Sequence variants of a minibinder against the regulatory protein TetR

The target is the regulatory protein TetR from Actinomycetes.

Target sequence: MTGGRRRSESSRLAILDAARDLLLERGYERLTIDAIAARAGVGKQTIYRWWGSKGAVVADAALEGGLAPPLVAPPDTGDIEADLRAWLRDWTSRLASGVGTSLILALTAATAEDHAVADVLYERFTAPHEQLLRDRLELARVAGQLGPQAPVPTIAGVLIGSLLYRVLSRQEPPTADDADLVVRVVLGGAGG

Starting sequence of the 64-residue minibinder: MTRRERLAEEQLAIGDGLARLYALLDGGPYDPELADEFAVMYAALIRPDLGRYVREVAEERRRR

All structures and all effects on binding described here come from prediction, not from measurement.

The first variant, L24E in helix 1 of the binder, is predicted to be strongly beneficial relative to the starting design. Glutamate rests against target V185 as leucine did, but the binder settles into a different pose. Binder M41, L45 and I46 gain contacts with target Y165, L168 and Y122, respectively, while the losses include a salt bridge between binder D26 and target R170. The benefit may come from this repositioning more than from the glutamate's own contact. L24E becomes the baseline, the design on which further changes are made and against which they are judged.

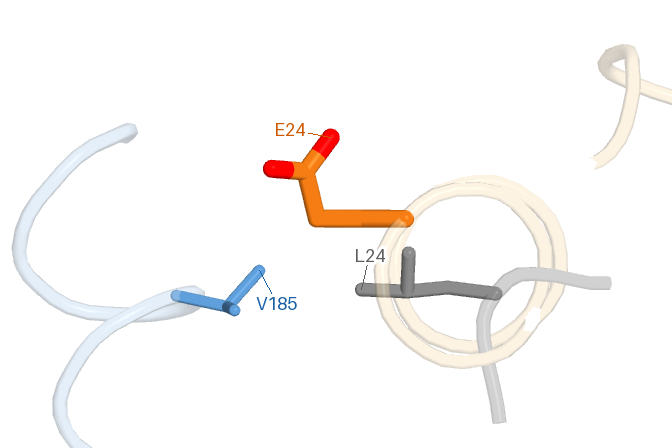
Binder change L24E beside target V185, with the old side chain in gray, the new one in orange and target residues in blue. Throughout, dashed lines are the polar contacts of just the one model drawn; only those that persist from model to model count as bonds in the text.

E10N comes out far behind in the prediction. In the baseline, binder E10 in helix 1 forms a salt bridge with target R134, whereas the shorter, uncharged asparagine finds no lasting partner. Binder M41 also loses touch with target Y165. Removal of the charge pair is the likeliest cause, and E10 is retained.

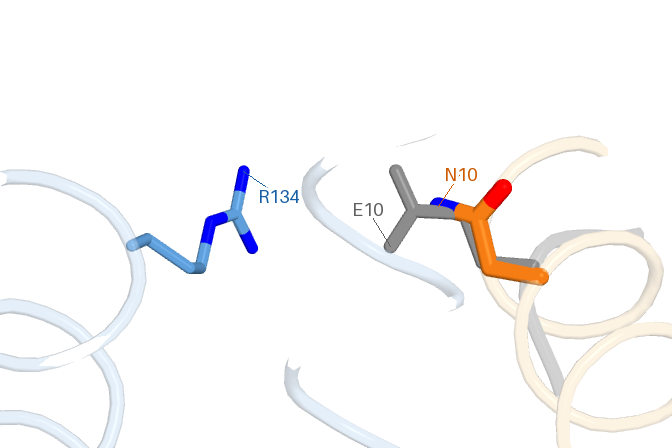
Binder change E10N, shown with target R134.

L25A, also in helix 1, is predicted to be deleterious. The leucine lies against target L181, which the methyl group of alanine scarcely reaches. The binder moves, bringing its L21 onto target L181 but separating its L18 from target V158 and its E24 from target V185. The rearrangement apparently fails to make up for the missing nonpolar bulk, and the baseline stands.

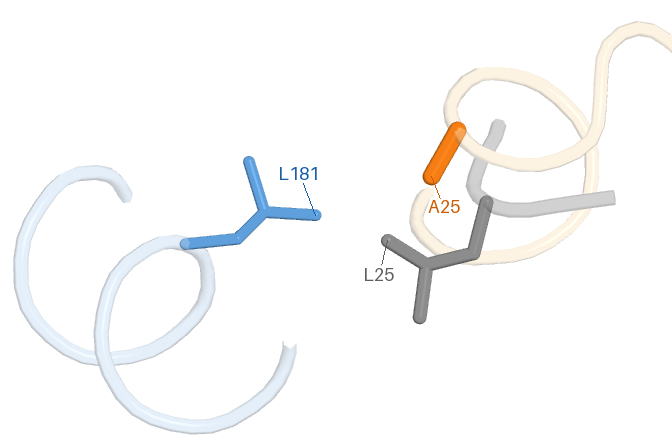
Binder change L25A near target L181, with the old binder superimposed on the new pose.

In helix 2, L34R comes out ahead in the prediction. The leucine has no persistent contact with the target, while the longer arginine donates a hydrogen bond to target Y165. Adding a polar partner for this tyrosine plausibly outweighs the contact lost between binder L45 and target L168. The change joins L24E in the baseline.

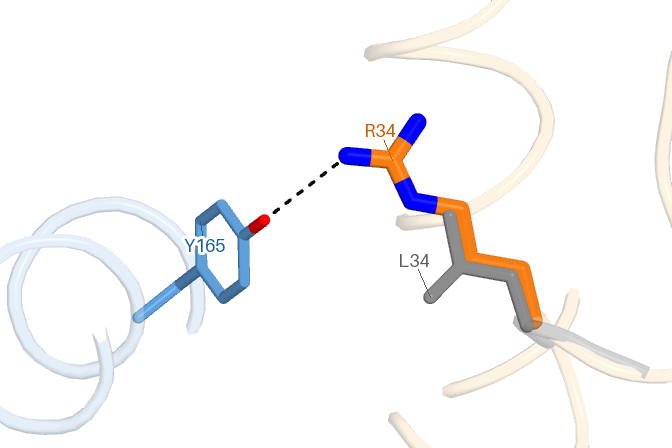
Binder change L34R, shown with target Y165.

The prediction for P48V, at the start of helix 3, is deleterious. Proline sits against target H115, and valine meets target A112 instead. This exchange alone does not clearly explain the result, although the rigid proline ring often suits the first turn of a helix and may help to position this one. P48 is kept.

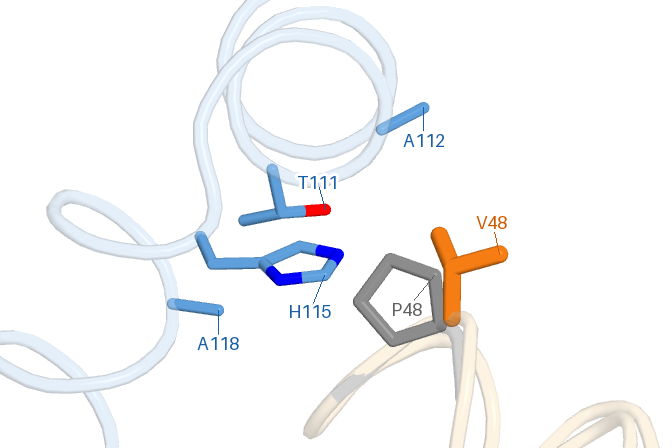
Binder change P48V among target T111, A112, H115 and A118.

The double variant Y22L/Y42M is predicted to be strongly deleterious and is not adopted. Leucine at binder position 22 preserves the contact with target Y165. In helix 2, binder Y42 covers target G157, I160 and G161 and forms a hydrogen bond to target E130, whereas methionine retains only G161. Glycines leave a flat patch on a helix that suits an aromatic ring, so Y42M is the more obvious suspect, but the two changes are not tested apart.

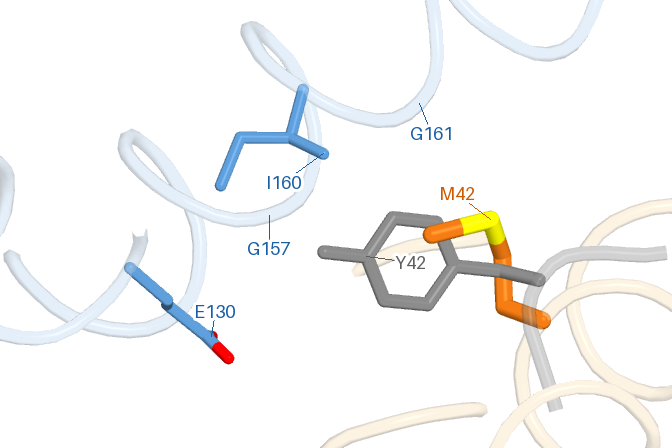
Binder change Y42M with target E130, G157, I160 and G161.

L7K/L45A is predicted to be beneficial. Binder L7 in helix 1 has no stable target contact, and lysine only grazes target Y122. In helix 2, alanine gives up the leucine's packing against target L164 and just brushes that residue and target T111. Meanwhile, binder M41 reaches target L164, and binder P48 gains target T111 and A112. A smaller residue at position 45 may let its neighbors approach more closely, though neither change can be credited alone. Both enter the baseline, alongside L24E and L34R.

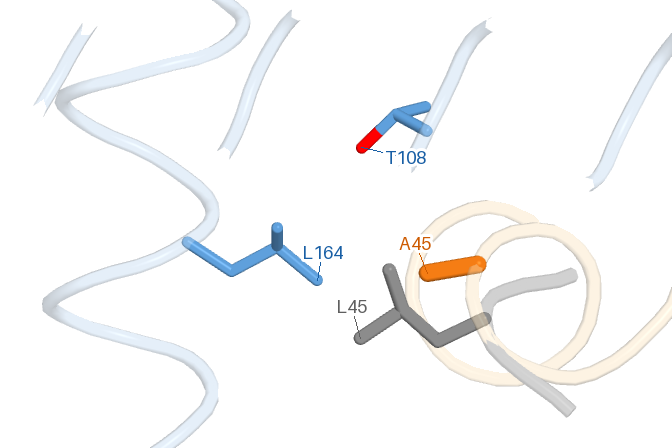
Binder change L45A with target T108 and L164.

P48Y/D49L falls far behind this baseline in the prediction and is discarded. Before the changes, binder P48 nestles against target T111, A112 and H115, and binder D49 also touches H115. The variant cannot be placed reliably on the target, so its contacts are unknown. Proline and aspartate both favor the beginning of a helix, and replacing them with larger, more hydrophobic residues could disturb either the start of helix 3 or its fit.

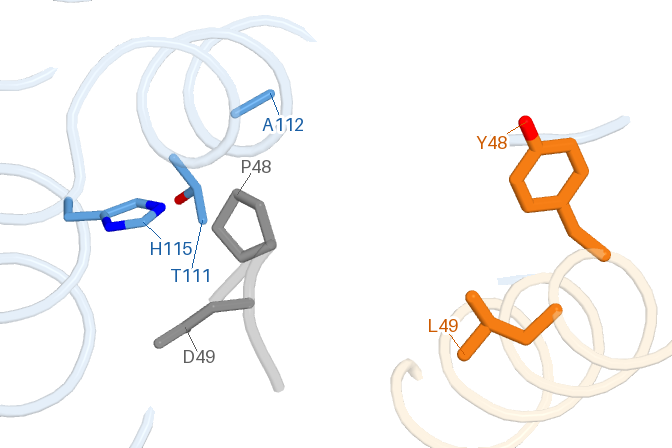
Binder changes P48Y/D49L overlaid on the earlier design's pose, with target T111, A112 and H115.

F38Y, which adds a hydroxyl group to a ring in helix 2, is strongly deleterious in the prediction. Either ring contacts target Y165, and the differences lie elsewhere. Binder I14 and Y42 gain contacts, but binder M41, P48 and D49 lose target L164, A112 and H115, respectively. Accommodating the hydroxyl may unsettle this packing, although the contacts do not readily account for so large a penalty. F38 stays.

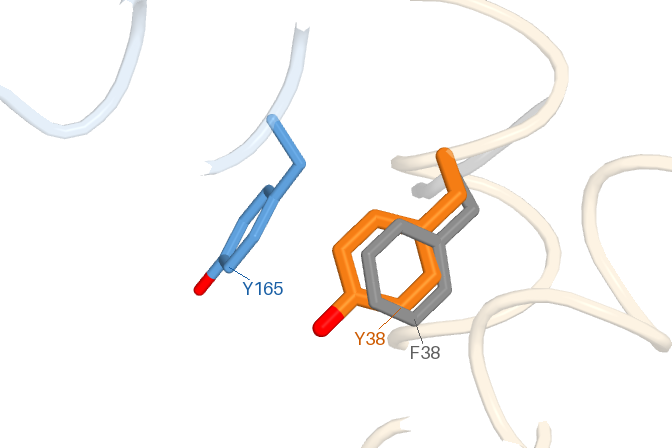
Binder change F38Y beside target Y165.

With K7Y/I14L, both in helix 1, the design comes out far behind in the prediction. In the baseline, binder K7 makes only glancing contact with target Y122, and binder I14 sits over target G157. No dependable binding pose emerges for the variant. The fit against glycine may depend on the branching of isoleucine, but an effect of the new tyrosine cannot be excluded. Neither change is kept.

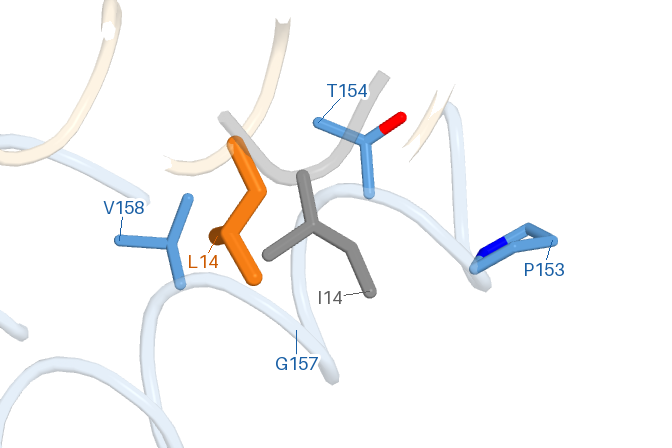
Binder change I14L with target P153, T154, G157 and V158.

G17W is predicted to be highly deleterious. Binder G17, within helix 1, lies just in reach of target V158, while tryptophan spreads over target V158, V185 and V186. The pose alters, and although other contacts form, binder E10 loses its salt bridge to target R134, and binder L18 and E24 leave target V158 and V185. The large ring seems to displace a helix that otherwise lies close to the target. The baseline is unchanged.

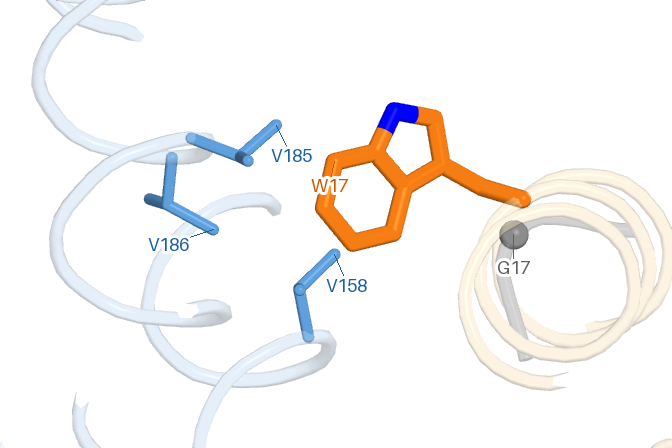
Binder change G17W with target V158, V185 and V186, the old binder being superimposed on the new pose.

At the same position, G17I also comes out far behind in the prediction. Isoleucine presses against target V158, and the binder again moves. The salt bridge from binder E10 to target R134 breaks, as does the hydrogen bond from binder R34 to target Y165. Together, the two variants suggest that bulk here buys local contact at the expense of interactions elsewhere, and glycine is retained.

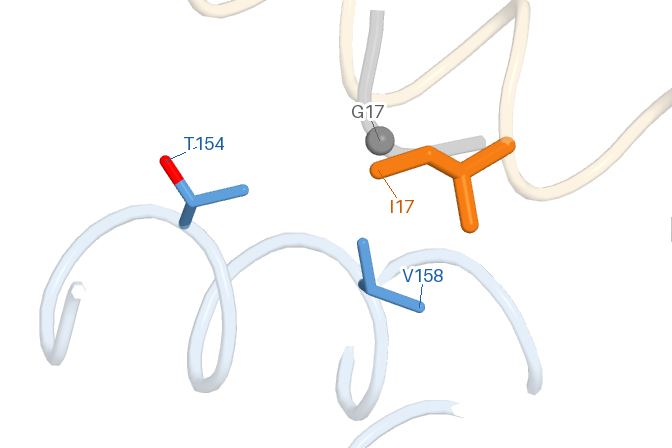
Binder change G17I with target T154 and V158.

L21I in helix 1 has a strongly deleterious predicted effect and is set aside. Both isomers touch target V182 and V185, so the local contacts offer little explanation. Farther away, binder I14 gains packing, but binder M41 loses target L164, binder P48 loses target A112 and H115, and binder K7 approaches the similarly charged target R134. Branching nearer the backbone may alter how the whole binder is seated.

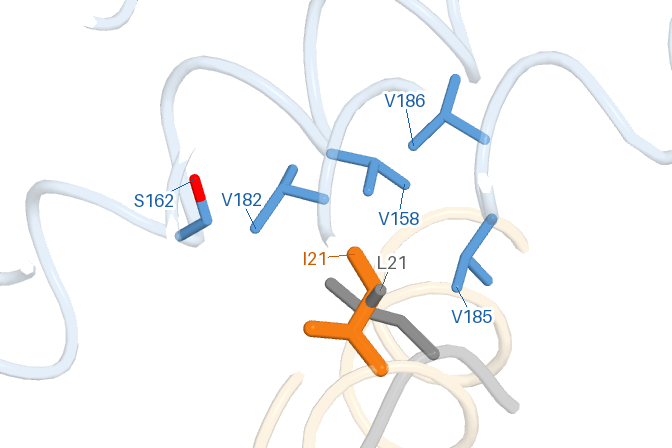
Binder change L21I among target V158, S162, V182, V185 and V186.

The prediction puts E24V/Y42G far behind the baseline. Valine maintains the contact of binder position 24 with target V185, but glycine at position 42 gives up the tyrosine's packing against target G157, I160 and G161. Binder M41 also parts from target L164 and L168, and the salt bridge between binder R47 and target D119 disappears. Loss of the ring would fit the result for Y22L/Y42M, yet this variant also removes the previously beneficial E24, so both changes may contribute. Neither is carried forward.

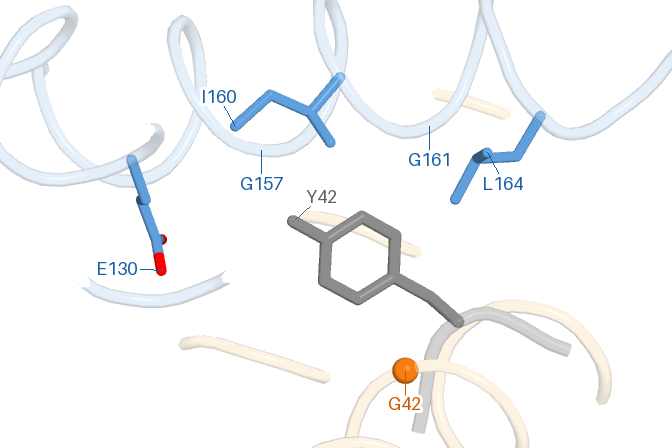
Binder change Y42G with target E130, G157, I160, G161 and L164.

L25E is predicted to be strongly deleterious. The baseline leucine contacts target L181, whereas the placement of the variant is too uncertain for contacts to be assigned. A carboxylate is a poor partner for a leucine side chain and might also be repelled by nearby target D178. As with L25A, the result suggests a need for a sizable nonpolar residue, and binder L25 remains.

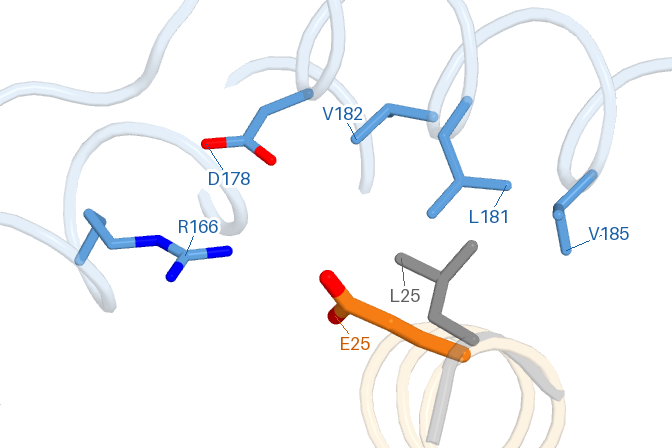
Binder change L25E with target R166, D178, L181, V182 and V185.

I14Q trails the baseline by a wide margin in the prediction and is dropped. Glutamine keeps the contact with target G157 and adds a hydrogen bond to the backbone of target P153. Binder L21 and Y42 gain contacts, while binder M41 and P48 lose target L164 and H115. The new bond may not repay the cost of partly burying a polar amide where isoleucine fits.

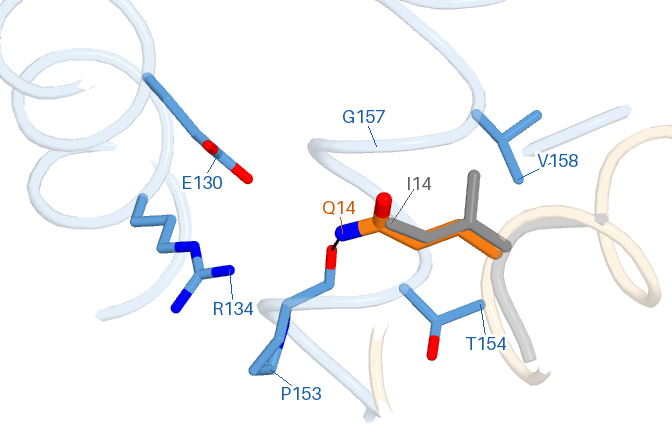
Binder change I14Q with target E130, R134, P153, T154, G157 and V158.

For L18A/L21W, the predicted effect is strongly deleterious. In the baseline, binder L18 lies against target V158 and G161, and binder L21 against target V182 and V185. The variant yields no trustworthy pose. Alanine could leave a gap while tryptophan crowds the next helical turn, but their effects cannot be separated. Both leucines are kept.

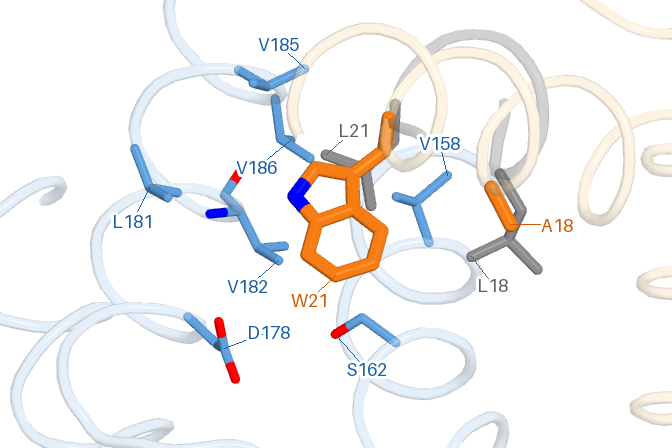
Binder changes L18A/L21W with target V158, S162, D178, L181, V182, V185 and V186.

F38L comes out far behind in the prediction and is not adopted. Leucine still touches target Y165, but binder R34 loses its hydrogen bond to that tyrosine, and binder M41 loses both target L164 and Y165. Taken with F38Y, this suggests that the particular size and shape of phenylalanine support the surrounding contacts.

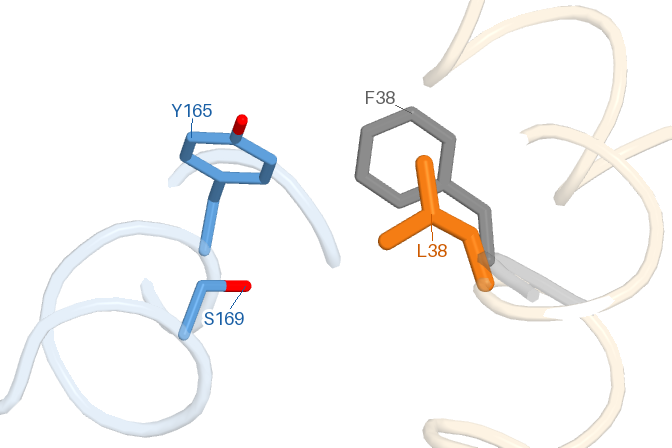
Binder change F38L with target Y165 and S169.

The best design overall carries L7K/L24E/L34R/L45A. It is predicted to be far ahead of the starting design, and its interface is modelled with confidence.

Final sequence: MTRRERKAEEQLAIGDGLARLYAELDGGPYDPERADEFAVMYAAAIRPDLGRYVREVAEERRRR

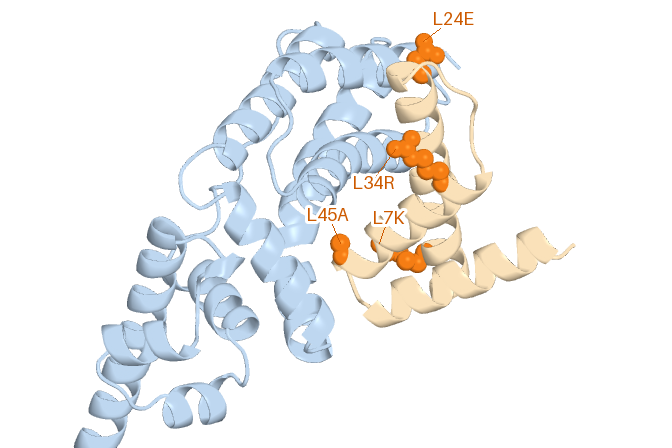
The whole final complex, with the target in pale blue, the binder in pale orange and side chains that differ from the start as orange spheres.

Against this target, the predictions favor a closely fitted nonpolar face on binder helix 1: I14 over target G157, L18 against target V158 and G161, L21 against target V182 and V185, and L25 against target L181, with glycine leaving room at binder position 17. On binder helix 2, they favor phenylalanine at position 38, which joins binder Y22 and M41 around target Y165. They also appear to favor tyrosine at position 42 over the flat patch at target G157 and G161, although that evidence comes only from double variants. Proline is preferred at binder position 48, against target T111, A112 and H115.

Around this core, the favored design pairs binder E10 with target R134, binder R34 with target Y165 and binder R47 with target D119. It has glutamate instead of leucine at position 24, and lysine at 7 together with alanine at 45. The predictions argue against bulk at binder position 17, a small or acidic residue at 25, a polar amide at 14 and loss of the charge at 10. Even conservative changes in the core, such as L21I and F38Y, are disfavored, so a side chain there seems to need a matching shape as well as nonpolar character.